The antibody Fv reviewed here covers a mixed surface on a domain of human ferredoxin-fold anticodon-binding domain-containing protein 1 (FDXACB1): a lysine-bearing loop, the acidic start of the following helix, and a largely hydrophobic patch on neighbouring strands. All structures and outcomes are computed predictions, not laboratory measurements.

Target sequence: LYPPCYVHDVSFWIDQKKGFDELEFHTVARAVSQDTIISIQFLSRFQHPKTQQVSLCYRLTYQTCDKALTQQQVASMQSQFRKEIQQHLYVIPR

Starting Fv: VH: QVQLVQSGAEVKKPGATVKISCKVSGYTFDDYYMHWVQQAPGKGLEWMGRVDPENGETKYDPKFQGRVTITADTSTDTAYMELSSLRSEDTAVYYCARDYSPEISYYHYFDYWGQGTLVTVSS VL: DIVMTQSPDSLAVSLGERATINCKSSQSVKFYPDNKNYLAWYQQKPGQPPKLLIYYASTRESGVPDRFSGSGSGTDFTLTISSLQAEDVAVYYCQQYMGHPTFGQGTKLEQL

Predicted starting complex, target first:
Amino acid sequence: LYPPCYVHDVSFWIDQKKGFDELEFHTVARAVSQDTIISIQFLSRFQHPKTQQVSLCYRLTYQTCDKALTQQQVASMQSQFRKEIQQHLYVIPR
Amino acid sequence: QVQLVQSGAEVKKPGATVKISCKVSGYTFDDYYMHWVQQAPGKGLEWMGRVDPENGETKYDPKFQGRVTITADTSTDTAYMELSSLRSEDTAVYYCARDYSPEISYYHYFDYWGQGTLVTVSS
Amino acid sequence: DIVMTQSPDSLAVSLGERATINCKSSQSVKFYPDNKNYLAWYQQKPGQPPKLLIYYASTRESGVPDRFSGSGSGTDFTLTISSLQAEDVAVYYCQQYMGHPTFGQGTKLEQL
């Protein structure tokens, strides 16, 4: 039997002057989820045609080996992750 | 046409502070980050940190955090690196280096370098 | 930190022959939003600052002779000089810029 897995996407506007630190993004994800996020996949880059702002979208897959995660636990991790990337990476979650 | 010209060699005692200048010409100083790189004798290159000349924001390598201060003066188109509490292992050539990237990444490569400034720390 | 390891530490090559320098990173240096490898190569002659040769692993900087080429992806990269010239005697460094910039230890290229 395999524990359920949960998939959540995160998208955000970057600070284009500072730039985006993808390694730090992975570090924050591992720290917040205590390694429950087993996959981080880049999905897309979007540039808004009027403002020229750039957003990035990543897919996070949450799963454990031995305990079932609840939807509420994953939602809490996702919410915390969104706060942490705003603080550490200067992004604006969408 | 792009030039980065650094101040001359310095000899310091342990515990002293050194401040090196890097005067630029041939481009708009405010538009590019300025980095500083250390090269100890017979050793490789180590990144120290950078400054955004437009707003004064800095980022430092943890190895130098607390001892290095990188600044920029846009009225003179000059960047500075100040290193305090000097030790013998700080004896090195110090380079200023410019980066620019049209992409959205946080870190970049260095397209122009200053000529280097030798700092010797000896008792 | 991403550790950059070059091989060999030194290399002697006859004029007109091919020189090959390898660089390995401790983790991937690919930046997914632009799908590029964030690796540069520099040449440094005695008493001079480093000079940029290659960026994004394989793009030659303006004014760099086409005998210099870069290749590789992910964690394994190569600088190739297709036909060595006397002025190519120098130390060569790779550098990653995916994270905090770090450099390889250098490869000294000498003329046989």
């Amino acid at each position: 039997l395999y524990p359920p897995c949960y998939v959540h996407d995160v998208s955000f506007w970057i600070d284009q002057k500072k730039g985006f630190d993808e390694l730090e993004f992975h570090t924050v994800a591992r720290a917040v989820s205590q390694d429950t996020i087993i996959s981080i996949q880049f999905l897309s880059r979007f540039q808004h045609p009027k403002t020229q702002q750039v957003s990035l979208c990543y897919r996070l897959t949450y799963q454990t080996c031995d305990k079932a995660l609840t939807q509420q636990q994953v939602a809490s991790m996702q919410s915390q992750f969104r706060k942490e990337i705003q603080q550490h990476l200067y992004v604006i979650p969408r | 046409q792009v030039q980065l010209v650094q101040s001359g060699a310095e000899v310091k005692k342990p515990g002293a502070t050194v401040k090196i200048s890097c005067k630029v010409s041939g481009y708009t100083f405010d538009d590019y980050y300025m980095h500083w790189v250390q090269q100890a004798p017979g050793k490789g290159l180590e990144w120290m940190g950078r400054v955004d000349p437009e707003n004064g924001e800095t980022k430092y390598d943890p190895k130098f955090q607390g001892r290095v201060t990188i600044t920029a003066d846009t009225s003179t188109d000059t960047a500075y690196m100040e290193l305090s509490s000097l030790r013998s292992e700080d004896t090195a050539v110090y380079y200023c280096a410019r980066d620019y990237s049209p992409e959205i990444s946080y870190y970049h490569y260095f397209d122009y370098w200053g000529q280097g400034t030798l700092v010797t720390v000896s008792s | 930190d991403i550790v950059m390891t070059q091989s060999p530490d030194s290399l002697a090559v006859s004029l007109g022959e091919r020189a090959t320098i390898n660089c390995k990173s401790s983790q991937s240096v690919k930046f997914y939003p632009d799908n590029k490898n964030y690796l540069a190569w520099y040449q440094q002659k005695p008493g001079q600052p480093p000079k940029l040769l290659i960026y994004y692993a394989s793009t030659r900087e303006s004014g760099v002779p086409d005998r210099f080429s870069g290749s590789g992806s992910g964690t394994d990269f190569t600088l190739t000089i297709s036909s060595l010239q006397a002025e190519d005697v120098a130390v060569y460094y790779c550098q990653q810029y995916m994270g905090h910039p770090t450099f390889g230890q250098g490869t000294k290229l000498e003329q046989l």

Residues are numbered sequentially along each chain, not by an antibody scheme. The heavy chain meets the target loop from K17 to D21 and reaches R45, while the light chain covers target E22, L23, F42 and L56. Each variant is built on and compared with the baseline, the best design so far.

## Variant 1: heavy-chain E103A

Heavy-chain E103, in CDR-H3, forms a salt bridge with target R45. With alanine there, computed binding drops sharply and the Fv has no reliable pose. The lost charge pairing is a plausible cause.

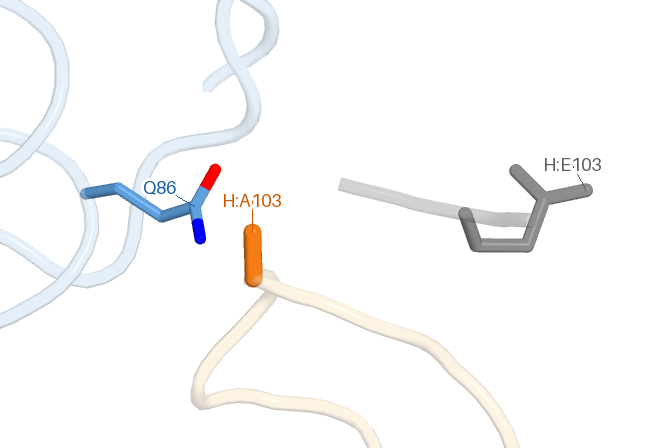
Heavy-chain E103A near target Q86, with the old binder overlaid on the new pose, the old side chain gray, the new one orange and the target blue. Throughout, dashed lines are the polar contacts of just the one model drawn; only those that persist from model to model count as bonds in the text.

## Variant 2: light-chain P33F

Light-chain P33, in CDR-L1, rests against target F42 and L56. Phenylalanine scores far below the baseline and leaves the docking uncertain. Although the patch is hydrophobic, the large ring may not fit, or the loop may need proline's rigidity.

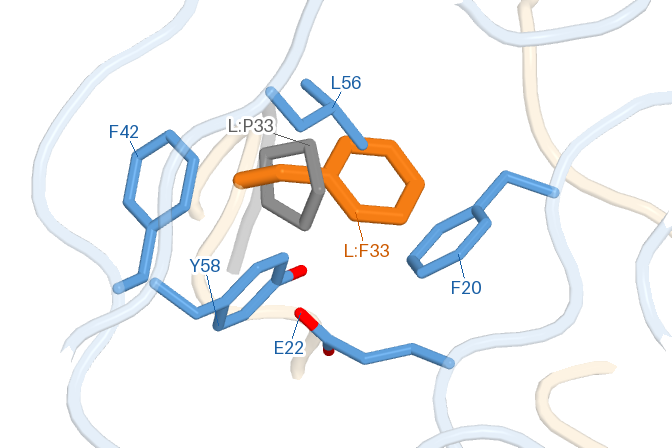
Light-chain P33F with target F20, E22, F42, L56 and Y58.

## Variant 3: heavy-chain S105Y

Heavy-chain S105, in CDR-H3, only grazes target K18, G19 and F20. Tyrosine is expected to hurt badly. No dependable pose emerges, perhaps because there is little room for bulk so near the target loop.

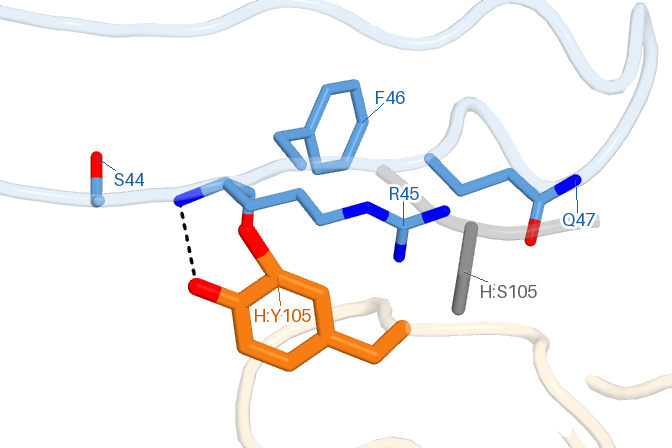
Heavy-chain S105Y with target S44, R45, F46 and Q47, the old binder overlaid on the new pose.

## Variant 4: heavy-chain D52N

Heavy-chain D52, in CDR-H2, makes a salt bridge with target K17. Asparagine sends computed binding far down, and the Fv cannot be placed with confidence. Because the amide keeps nearly the same shape, the negative charge is probably what matters.

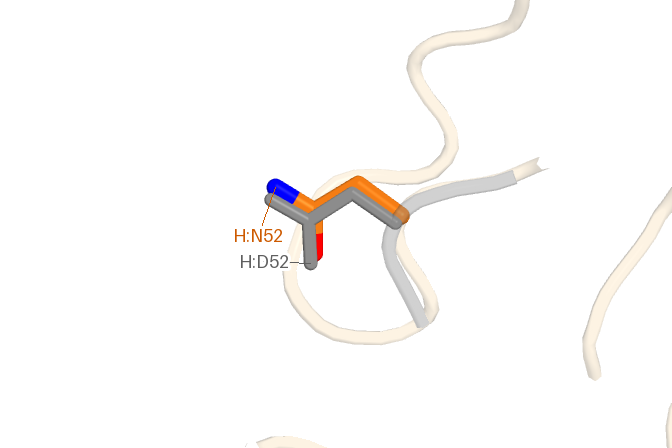
Heavy-chain D52N, the old binder overlaid on the new pose, with no target residue near enough to draw.

## Variant 5: heavy-chain H108R

Heavy-chain H108, in CDR-H3, has no consistent contact with the target. Arginine scores above the starting design and is carried into the baseline. It hydrogen-bonds to the backbone of target K17, probably thanks to its longer reach. Light-chain P33 also gains a backbone hydrogen bond to target R45, while heavy-chain E103 loses its salt bridge there, so that bridge alone may not explain E103A.

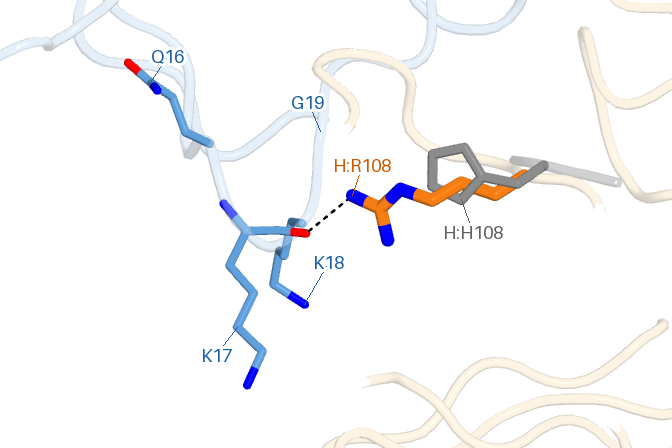
Heavy-chain H108R with target Q16, K17, K18 and G19.

## Variant 6: heavy-chain Y107K

Heavy-chain Y107, in CDR-H3, lightly brushes target D21. The lysine variant falls far below the baseline and has no trustworthy pose. Lysine might seem a natural partner for aspartate, and the contacts do not explain the result; the aromatic ring may support the shape of CDR-H3.

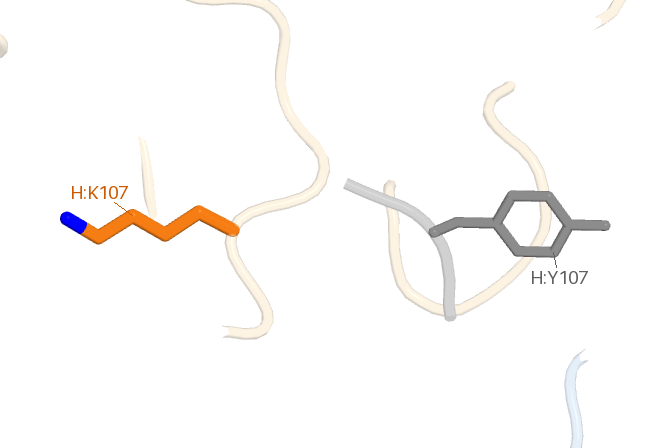
Heavy-chain Y107K, the old binder overlaid on the new pose, with no target residue within drawing range.

## Variant 7: light-chain M98Y

Light-chain M98, in CDR-L3, lies against target E22 and L23. Tyrosine leaves computed binding essentially unchanged, so methionine stays. The ring keeps the packing and adds a hydrogen bond to E22. The heavy chain gains contacts with target K17, K18 and Y90, while light-chain P33 loses its bond to R45. Extra contacts need not improve the prediction.

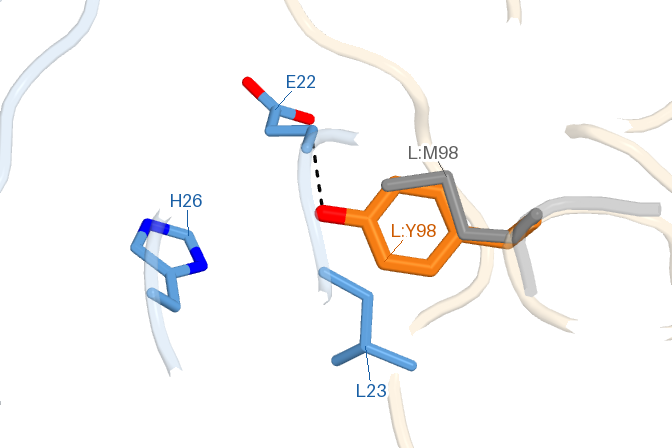
Light-chain M98Y with target E22, L23 and H26.

## Variant 8: light-chain Y32H

Light-chain Y32, in CDR-L1, sits against target E22 and F42 and hydrogen-bonds to E22 through its backbone. Histidine is expected to help and joins the baseline. It preserves those contacts and adds a side-chain hydrogen bond to E22, which probably outweighs the loss of the bond between light-chain P33 and target R45.

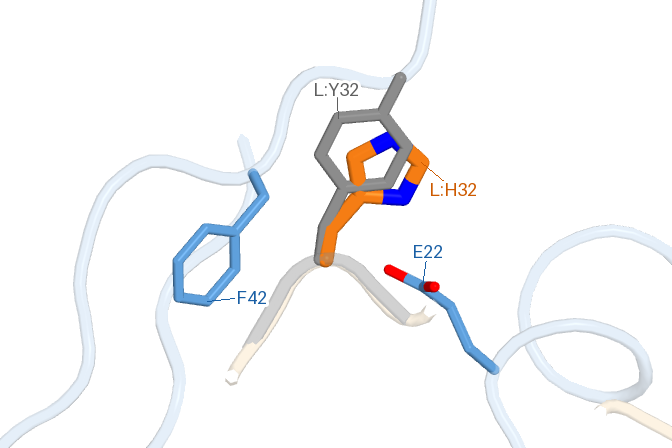
Light-chain Y32H with target E22 and F42.

## Variant 9: heavy-chain R108E

Heavy-chain R108 donates a hydrogen bond to the backbone of target K17. On replacement with glutamate, computed binding falls steeply and the pose becomes unreliable. Glutamate cannot donate to a backbone carbonyl, which suggests that this position favors a long donor despite the nearby lysines.

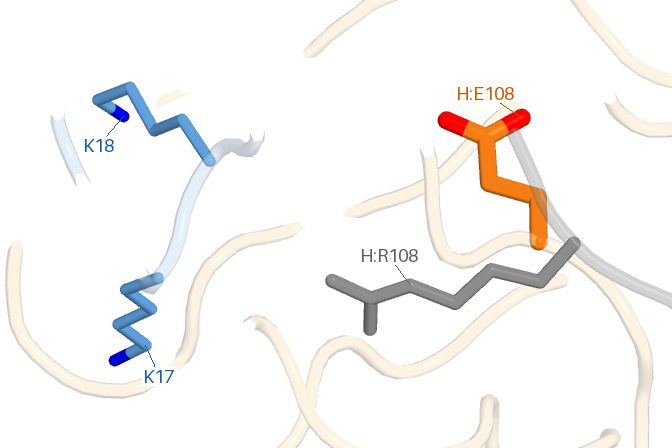
Heavy-chain R108E with target K17 and K18.

## Variant 10: heavy-chain Y106S

Heavy-chain Y106, in CDR-H3, lies along target K18, G19, F20 and D21, with a main-chain hydrogen bond to F20. Serine scores below the baseline. That bond survives, but packing shrinks to G19 and D21, and heavy-chain D52, E54 and R108 lose their links to target K17. New contacts from heavy-chain Y107 and light-chain P33 do not make up the difference. The ring may hold the target loop in place for its polar partners.

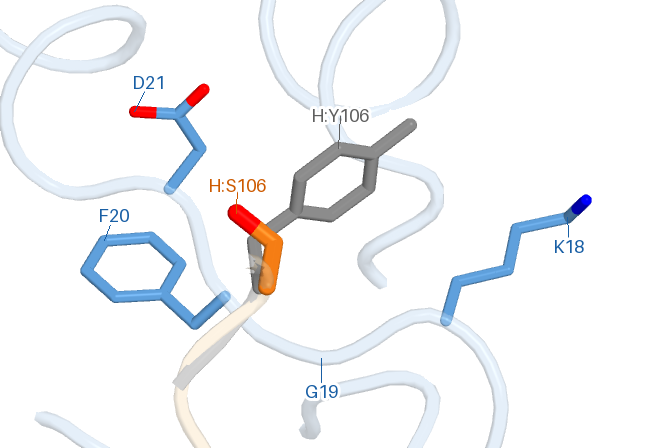
Heavy-chain Y106S with target K18, G19, F20 and D21.

## Variant 11: heavy-chain N55D+Y107W

Heavy-chain N55, in CDR-H2, has no lasting target contact, and heavy-chain Y107 only skims target D21. Together, the replacements nudge computed binding slightly up, and both enter the baseline. D55 forms a salt bridge with target K18, while W107 stays aromatic and hydrogen-bonds to D21. Heavy-chain D52 now also pairs with K18, and heavy-chain E57 and Y106 reach target Y90, with Y106 leaving K18. Both new side chains suit their partners, but neither is tested alone, so the credit cannot be divided.

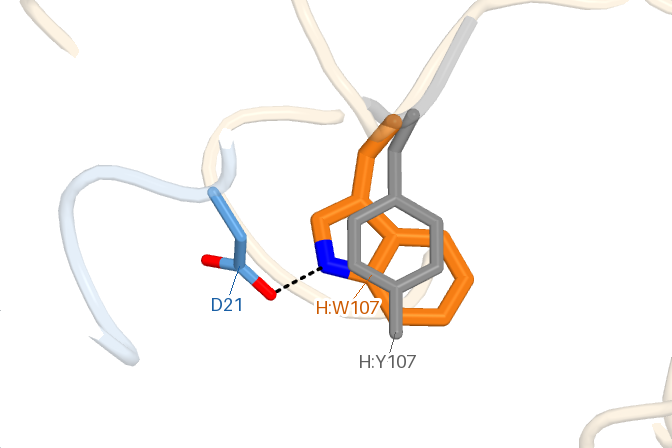
Heavy-chain Y107W with target D21.

## Variant 12: heavy-chain Y33E + light-chain G99W

In this baseline, heavy-chain Y33 in CDR-H1 has only marginal contact with target K17 and K18, as does light-chain G99 in CDR-L3 with target L23. The pair is expected to hurt severely and yields no convincing pose. Losing the tyrosine ring or crowding the glycine site could be responsible; this variant cannot separate them.

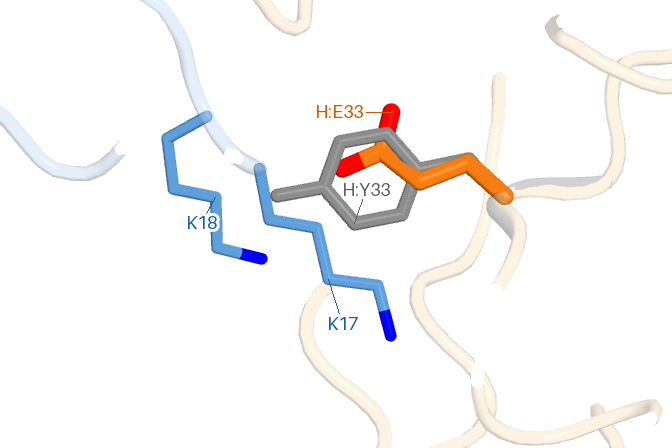
Heavy-chain Y33E with target K17 and K18, the old binder overlaid on the new pose.

## Variant 13: heavy-chain Y106I

Heavy-chain Y106 now contacts target G19, F20, D21 and Y90 and retains its main-chain bond to F20. Computed binding goes down with isoleucine. All those contacts persist, so they do not explain the drop. Elsewhere, heavy-chain Y33 gains a hydrogen bond to the target K17 backbone, and heavy-chain E103 loses its salt bridge to target R45, which is present again in the baseline. Taken with serine, this suggests that a broad, flat ring fits best.

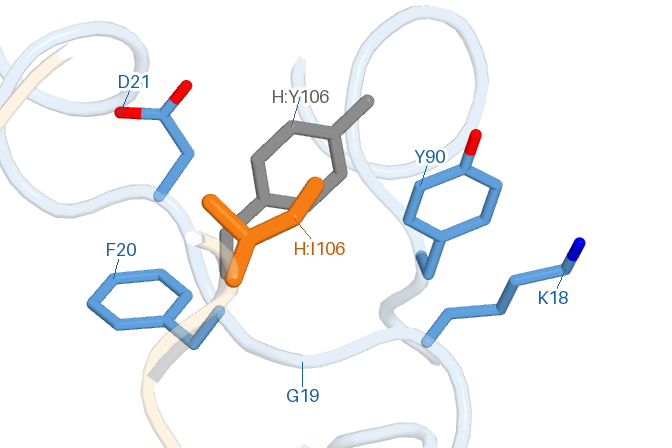
Heavy-chain Y106I with target K18, G19, F20, D21 and Y90.

## Variant 14: heavy-chain S105L

Heavy-chain S105 still makes only glancing contact with target K18, G19 and F20. Leucine scores far below the baseline. It merely brushes G19 and F20, while heavy-chain I104 comes off target R45 and light-chain I2 comes off target L23. As with tyrosine, extra bulk probably disturbs how the Fv sits.

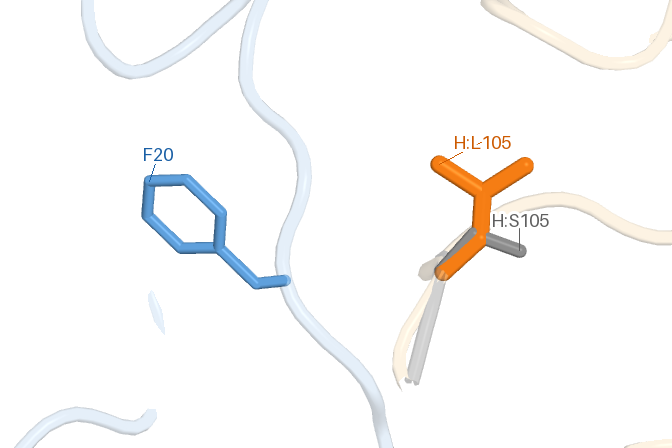
Heavy-chain S105L with target F20.

## The best design and what the predictions favor

The best design carries heavy-chain N55D+Y107W+H108R and light-chain Y32H. It scores far above the start, with a confidently predicted interface.

Final Fv: VH: QVQLVQSGAEVKKPGATVKISCKVSGYTFDDYYMHWVQQAPGKGLEWMGRVDPEDGETKYDPKFQGRVTITADTSTDTAYMELSSLRSEDTAVYYCARDYSPEISYWRYFDYWGQGTLVTVSS VL: DIVMTQSPDSLAVSLGERATINCKSSQSVKFHPDNKNYLAWYQQKPGQPPKLLIYYASTRESGVPDRFSGSGSGTDFTLTISSLQAEDVAVYYCQQYMGHPTFGQGTKLEQL

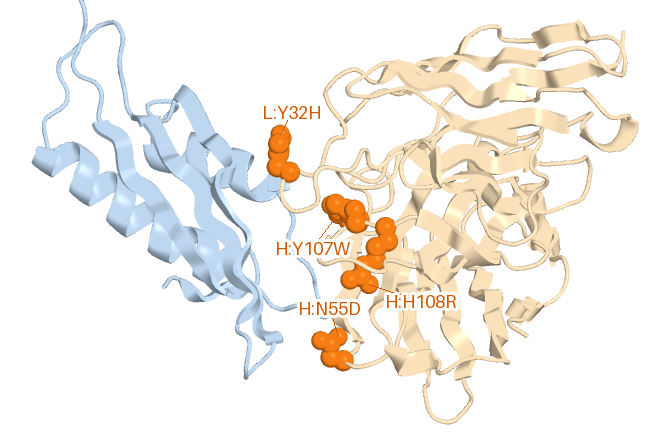
The final complex, with the target pale blue, the binder pale orange and side chains that differ from the start as orange spheres.

Against target K17 and K18, the predictions favor acids at heavy-chain 52, 54, 55 and 57, with arginine at heavy-chain 108 reaching the K17 backbone. At the centre, heavy-chain I104 and Y106 pair with the main chain of target F20, the former as a hydrophobe against target I14, R45 and L56, the latter as a ring along the loop. Flanking them, the favored residues are an acid at heavy-chain 103 for target R45 and an aromatic at 107 beside target D21.

On the light chain, the predictions favor histidine at 32 for target E22, compact P33 against target F42 and L56, and packing from I2, F31 and M98 around target F20, E22 and L23, with tyrosine tolerated at 98. They disfavor bulk at heavy-chain 105 or light-chain 33, removing the charge at heavy-chain 52 or 103, losing the ring at heavy-chain 106 or 107, and an acid at heavy-chain 108.